# Reading substitutions in a minibinder for a DinB family protein

The target is a DinB family protein from Mucilaginibacter.

Target sequence: MNLPRLRSHIKNRIAMKDLLKELQDTKSELTNLISSISEDDFNAIPFESCWTPSQVTEHIINAVGVDMLYGETKPTPRSPDDKIAETAKLFLNMEIKMESPGFIYPSGKQHSKAEMLDIVNNKFTGLINAVKTLDLSLTCTAFEIPGFGEFTRLEFIWFYIYHTQRHIFQLKNIAKALAG

Starting binder sequence: SEEEIDRRIESIKKNAKDPIDLLIALAKFLQTIPPEEEEAIKRVLSKHFGNVDDSMLSLLFLFF

This is the structural model for those sequences.
Amino acid sequence: MNLPRLRSHIKNRIAMKDLLKELQDTKSELTNLISSISEDDFNAIPFESCWTPSQVTEHIINAVGVDMLYGETKPTPRSPDDKIAETAKLFLNMEIKMESPGFIYPSGKQHSKAEMLDIVNNKFTGLINAVKTLDLSLTCTAFEIPGFGEFTRLEFIWFYIYHTQRHIFQLKNIAKALAG
Amino acid sequence: SEEEIDRRIESIKKNAKDPIDLLIALAKFLQTIPPEEEEAIKRVLSKHFGNVDDSMLSLLFLFF
């Protein structure tokens, strides 16, 4: 038995388990939150210049780019998780707030909760399947996050998780305002 | 114009102090672009960062 190879195998299994748990937990938190919002509130504007819960959900769904993970890749000459910590800092900094550009504004179309829940489930199932079937250590070459450079599949998946979690926080605040 | 958008993105890339500063500066610039220029923005962003579709655009503007 080669100790470095055994140690690497144990680390990869633990990292995979943590990632799958985080995906499942994030999916459940988002779907539970959406389910808890009344149909009337789901498309209601909580206050001036604020997105509706439906618009926040549409933004989350649009940002989860499962297809990016199946694009062109190359070997990674660094640790495949090097950029995750800085990504976390970016999304979990609640003091950074900016308005959406006009051309990426949600469609303005009202959506049913059932429709949105179905899409959320399909997107997160797609991420979970990618985790289980793809080599997450490979670098995706089709697109790079500005300033961060090229991400591995692993780094993109954490990017999607943190983005979703940031907007779950936003959605909780919106739901509280609508209830209150 | 597409040429002006390209020059501004090049300036942002050159002057940014770190990755987060670059993303913030880019997002602020793109907030100034009218909706009818969406296709021009997609073309210029694709030139700089790779194949940009609606999903990637949504990723870039995560602070909204």
């Amino acid at each position: 038995m080669n100790l470095p190879r055994l140690r690497s195998h144990i680390k990869n299994r633990i990292a995979m388990k943590d990632l799958l748990k985080e995906l499942q937990d994030t999916k459940s938190e988002l779907t539970n939150l959406i389910s808890s919002i009344s149909e009337d509130d789901f498309n209601a504007i909580p206050f001036e210049s604020c997105w509706t819960p439906s618009q926040v959900t549409e933004h989350i769904i649009n940002a989860v780019g499962v297809d990016m993970l199946y694009g062109e890749t190359k070997p990674t000459p660094r640790s495949p998780d090097d950029k995750i910590a800085e990504t976390a800092k970016l999304f979990l900094n609640m003091e950074i707030k900016m308005e959406s550009p006009g051309f990426i504004y949600p469609s303005g179309k009202q959506h049913s909760k059932a429709e949105m829940l179905d899409i959320v489930n399909n997107k997160f199932t797609g991420l979970i399947n990618a985790v289980k079937t793809l080599d997450l250590s490979l670098t995706c070459t089709a697109f790079e996050i500005p300033g961060f450079g090229e991400f591995t599949r692993l780094e993109f998946i954490w990017f999607y998780i943190y983005h979703t979690q940031r907007h779950i926080f936003q959605l909780k605040n919106i739901a509280k305002a609508l209830a209150g | 114009s597409e040429e002006e958008i390209d020059r501004r993105i090049e300036s942002i890339k050159k002057n940014a102090k770190d990755p987060i500063d670059l993303l913030i500066a880019l997002a602020k610039f793109l907030q100034t672009i009218p909706p009818e220029e969406e296709e021009a923005i997609k073309r210029v962003l694709s030139k700089h960062f790779g194949n940009v579709d609606d999903s990637m655009l949504s990723l870039l503007f995560l602070f909204f």

Every structure and outcome here is a computed prediction, and none has been checked by experiment.

## 1. Q31->M, G50->P and L62->K

Binder Q31, in helix 2, hydrogen-bonds to the backbone of target E99. In the loops, binder G50 grazes target A142 and F143, and binder L62 rests against target F91 and F159. What happens with methionine, proline and lysine in their places?

The candidate scores far below the starting design, which remains the working design. No reliable pose emerges. A lost hydrogen bond, a constrained loop or a charge among aromatic rings could each be responsible.

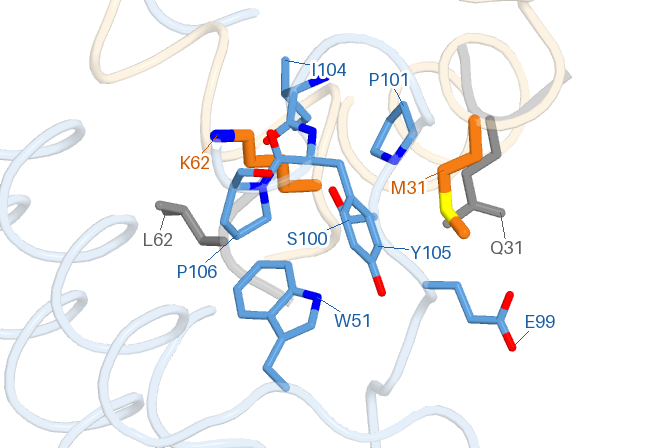
L62->K and Q31->M near target W51, E99 and P101, with old side chains gray, new ones orange and target residues blue. Throughout, dashed lines are the polar contacts of just the one model drawn; the text counts only contacts that most of the models share.

## 2. F63->P

Binder F63, in the C-terminal tail, lies against target L90, I96, M98 and R166. How does proline compare?

It scores above the working design and is carried forward. P63 meets target W51 and H167, while binder L62 takes over the site around target L90 and M98. Proline probably stiffens the tail in an arrangement that suits both patches.

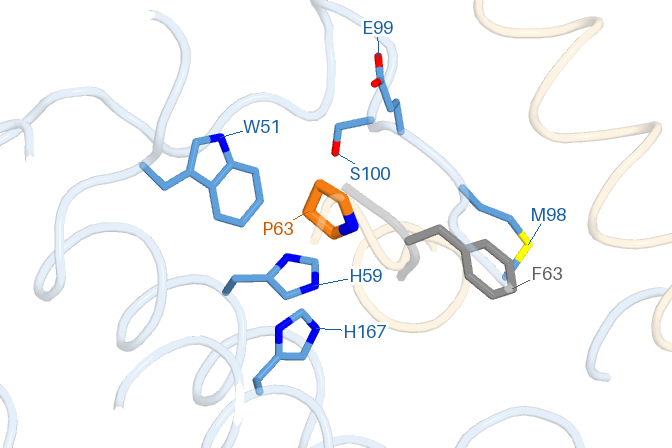
F63->P with target W51, M98 and H167.

## 3. P19->G

At the start of helix 2, binder P19 sits against target G147 and F148. Does its ring matter?

Glycine scores level with proline, so P19 stays. G19 only brushes the target, but binder I20 now reaches target F148, which may compensate.

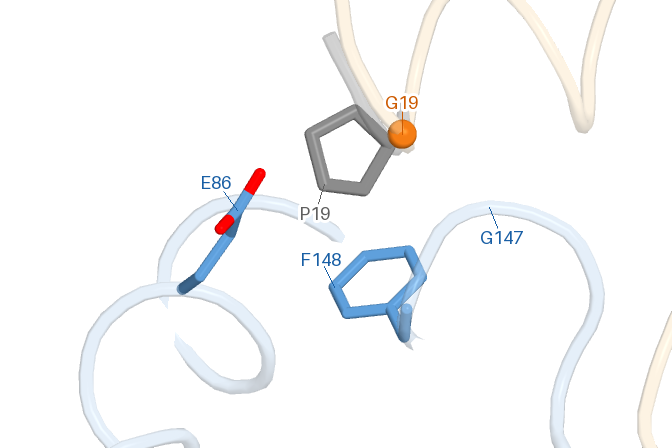
P19->G with target E86, G147 and F148.

## 4. S58->A

Binder S58, in helix 4, touches target N62 and A63, and its backbone hydrogen-bonds to target H59 and H163. What is its hydroxyl worth?

The candidate ties with the working design and is not kept. Alanine makes the same contacts, suggesting that the hydroxyl adds little in this pose.

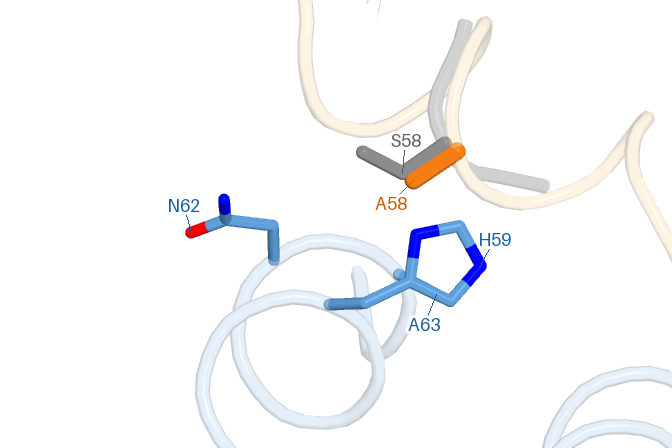
S58->A with target H59, N62 and A63.

## 5. L57->E

Also in helix 4, binder L57 leans on target I104. What does glutamate do here?

It scores below leucine and is dropped. E57 finds no lasting partner, and binder S58 loses its backbone hydrogen bonds to target H59 and H163. A carboxylate probably suits this hydrophobic surface poorly, unsettling its neighbor too.

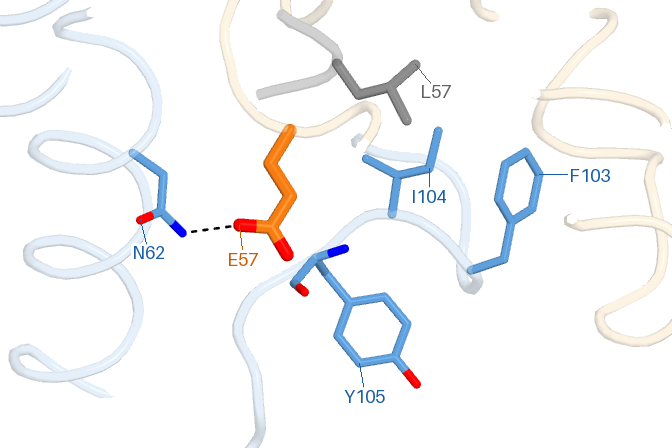
L57->E with target F103, I104 and Y105.

## 6. I5->V, P19->G and A27->S

Binder I5, in helix 1, has no consistent target contact. In helix 2, binder P19 meets target G147 and F148, and A27 meets target M98. What comes of changing all three?

The candidate scores about even with the working design, which stands. V5 stays off the interface, G19 makes glancing contact, and S27 adds a hydrogen bond to the backbone of target E99. An extra hydrogen bond need not bring a net gain.

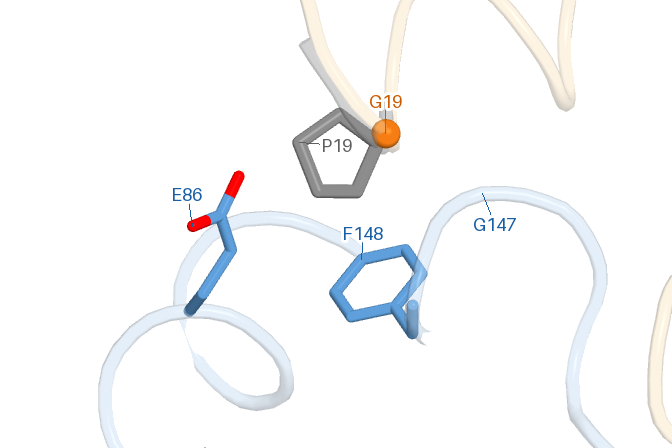
P19->G beside target E86, G147 and F148.

## 7. I20->V, I24->L, M56->V and L62->N

In helix 2, binder I20 touches target K89, L90 and I96, and I24 touches target I96 and M98. Binder M56, in helix 4, contacts target M68 and F143, while L62 in the tail sits among target L90, F91 and M98. How do three aliphatic replacements and an asparagine fare?

Together they score above the working design, and all four are kept. The pose shifts. V20 retains target L90 and I96, L24 keeps its predecessor's partners, and V56 retains target F143. Binder N62 moves to target W51, with a backbone hydrogen bond to target H59. A polar residue may suit that histidine-bearing site, but this candidate cannot apportion credit.

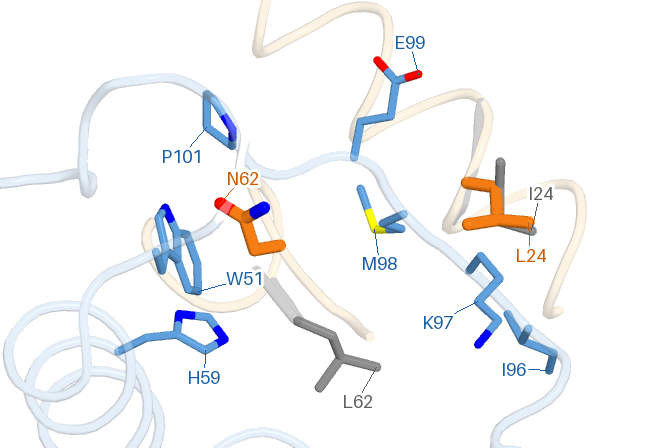
L62->N and I24->L with target W51, H59, I96 and M98.

## 8. P19->Y, V20->G, L57->I and F61->I

Binder P19 rests on target G147 and F148, and V20 on target L90 and I96. Binder L57 and, in the tail, F61 both now touch target Y105. What follows from reshaping both regions?

The result scores far below the working design and is discarded, with no dependable pose. Glycine at 20 removes a hydrophobic contact and may weaken helix 2, though any of the four substitutions could contribute.

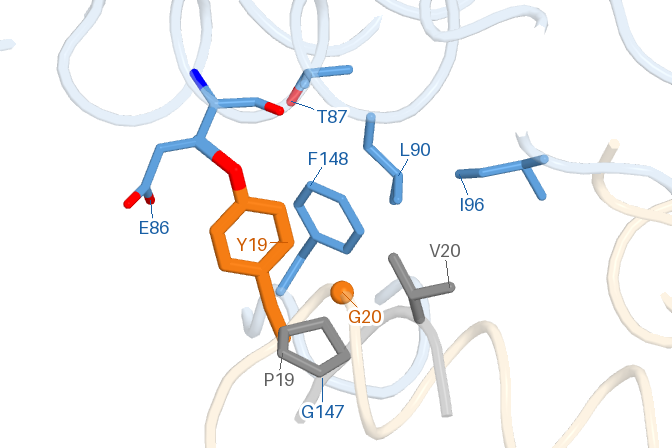
P19->Y and V20->G with target E86, L90, I96 and F148.

## 9. E38->F, V56->F and F64->V

Binder E38, in helix 3, hydrogen-bonds to target Y105, and V56 contacts target F143. The binder's terminal F64 nestles among target F91, I96, M98 and R166. What if two rings are added and one removed?

This candidate scores far below the working design and is set aside. Its placement is too uncertain to read contacts from. Crowding at 56, lost polarity at 38 and an underfilled site at 64 are all plausible causes.

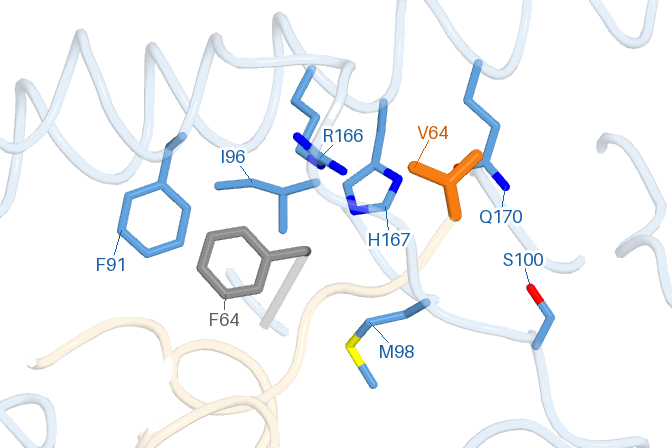
F64->V with target F91, I96, M98 and R166.

## 10. L26->M, Q31->D and F49->K

In helix 2, binder L26 skims target P146 and Q31 touches target P101. Binder F49, in helix 3, covers target F143 and P146, with a backbone hydrogen bond to target E144. How do methionine and two charged residues compare?

They score far below the working design, yield no trustworthy pose and are not kept. Replacing the ring at 49 with a charge on a hydrophobic loop is a reasonable suspect, but it is not tested alone.

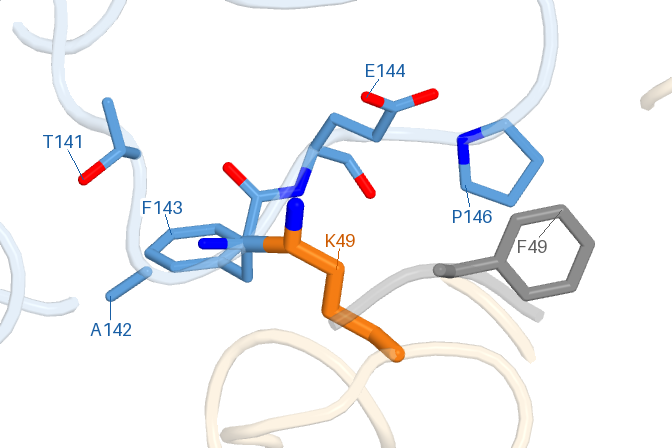
F49->K with target F143, E144 and P146.

## 11. L22->T, D53->P and F64->L

Binder L22, in helix 2, touches target P146, loop residue D53 has no regular partner, and F64 occupies the site by target F91 and I96. Where do threonine, proline and leucine leave the design?

The candidate scores on a par with the working design, so nothing is carried forward. T22 touches target G147, P53 reaches target M68, and L64 keeps target F91, I96 and R166. Leucine seems an adequate stand-in for the ring, at least in this combination.

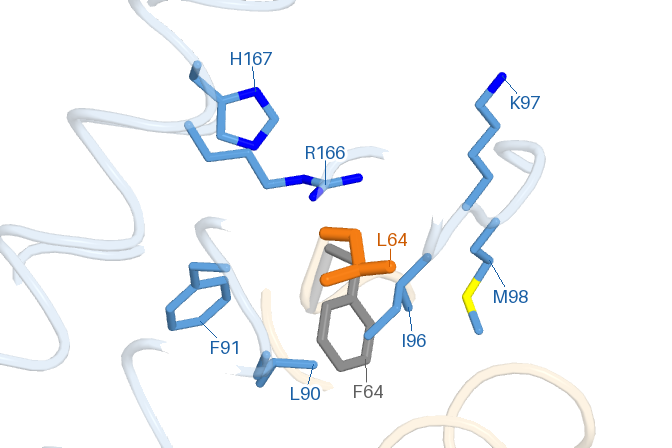
F64->L with target L90, F91, I96 and R166.

## 12. V20->I

Binder V20 contacts target L90 and I96. What does restoring the original isoleucine do?

Isoleucine scores below valine, so V20 stays. Though larger, I20 touches only target L90, and binder S55 loses its hydrogen bond to the backbone of target A63. The extra carbon may disturb how the binder seats in this pose.

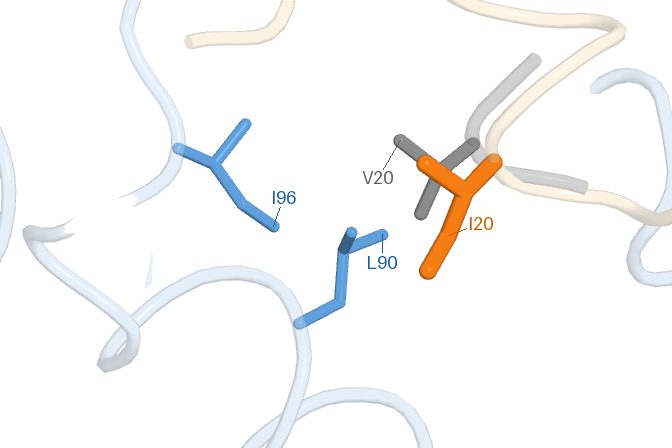
V20->I with target L90 and I96.

## 13. N51->R, S58->H and L60->I

Binder N51, in a loop, pairs backbone to backbone with target A142. In helix 4, binder S58 now hydrogen-bonds to target H59 and the backbone of Y105, and L60 touches target P146. What do arginine, histidine and isoleucine bring?

The candidate scores far above the working design and replaces it. The pose shifts, with R51 keeping the backbone bond. H58 lies against target H59, N62 and A63, hydrogen-bonding to H59 and, through its backbone, to H163. I60 spreads across target F143, I145 and P146. Fuller packing at 58 and 60 may explain the gain, though no substitution is isolated.

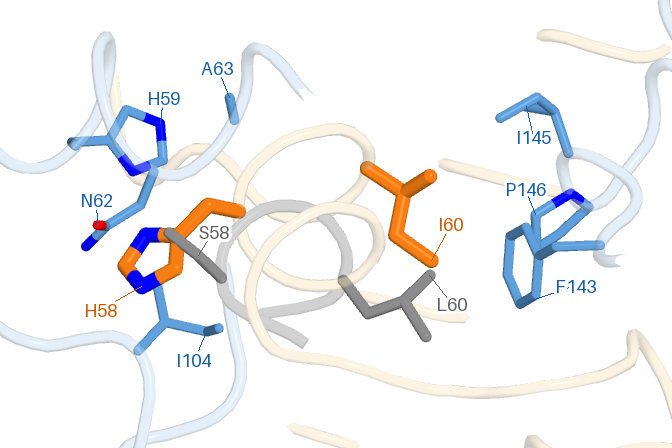
S58->H and L60->I with target H59, A63, F143, I145 and P146.

## 14. L24->F

Binder L24 now touches target I96. How does a larger, aromatic side chain do?

Phenylalanine scores far below leucine and is dropped. F24 reaches target L90, I96 and M98, but binder L22 and L26 lose target P146, and binder F49 loses target F143. The ring may lever the binder away from that loop.

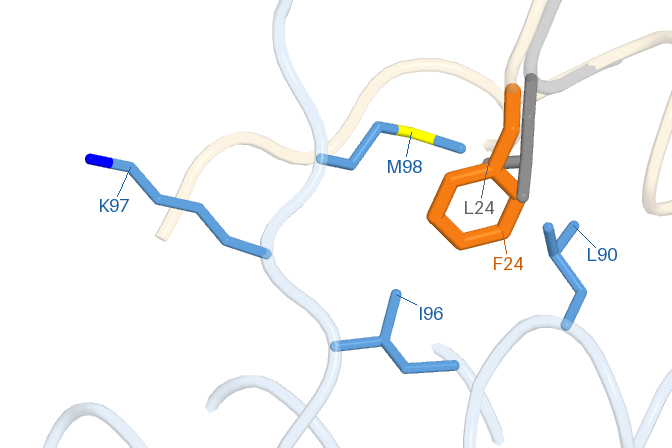
L24->F with target L90, I96 and M98.

## 15. E38->K

Binder E38 now lies against target F103. What happens when its charge is reversed?

Lysine scores far below glutamate, so E38 remains. K38 still touches target F103, so its own contact does not explain the drop. Binder K42 loses target F103, and binder L26 and F49 lose target P146 and F143, respectively. Repulsion between K38 and K42, one helical turn apart, is a possible cause.

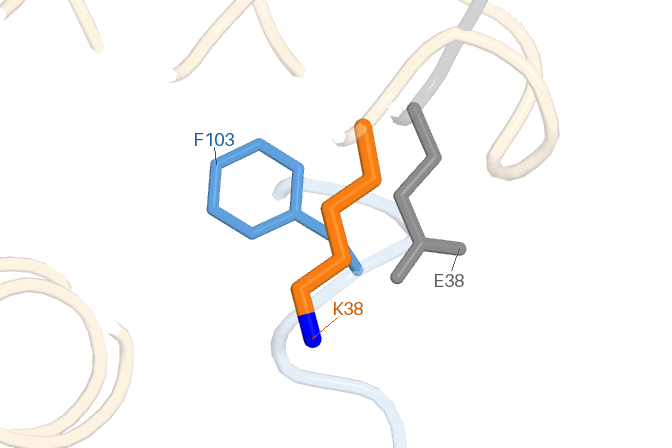
E38->K with target F103.

## What does this target want?

The best design is candidate 13, which scores far above the start and has a confidently predicted interface. It carries I20->V, I24->L, N51->R, M56->V, S58->H, L60->I, L62->N and F63->P.

Final binder sequence: SEEEIDRRIESIKKNAKDPVDLLLALAKFLQTIPPEEEEAIKRVLSKHFGRVDDSVLHLIFNPF

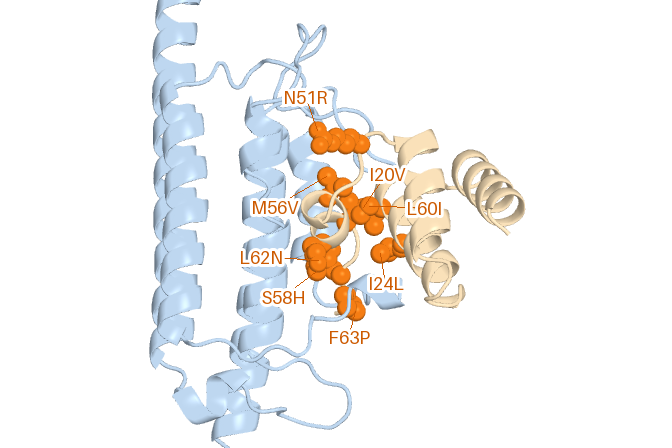
The final complex, with the target pale blue, the binder pale orange and side chains that differ from the start as orange spheres.

The predictions favor hydrophobic cover for the target's F143 to P146 loop, supplied by binder L22, L26, F49, V56 and I60, with backbone hydrogen bonds from 49 and 51. Binder L59 fills the site by target F159 and Y160, and hydrophobic L57 meets target F103. Near target L90 and I96, modest aliphatic side chains do best: valine at binder 20 and leucine at 24.

Target H59, H163 and H167 take hydrogen bonds from binder H58 and N62, although each arrived with other substitutions. The tail favors proline at 63, against target W51, and accommodates a sizable hydrophobic residue at 64. Binder 19 appears more forgiving, accepting glycine.

The predictions argue against glutamate at binder 57, lysine at 38 and added bulk at 20 or 24, where a larger side chain costs contacts elsewhere.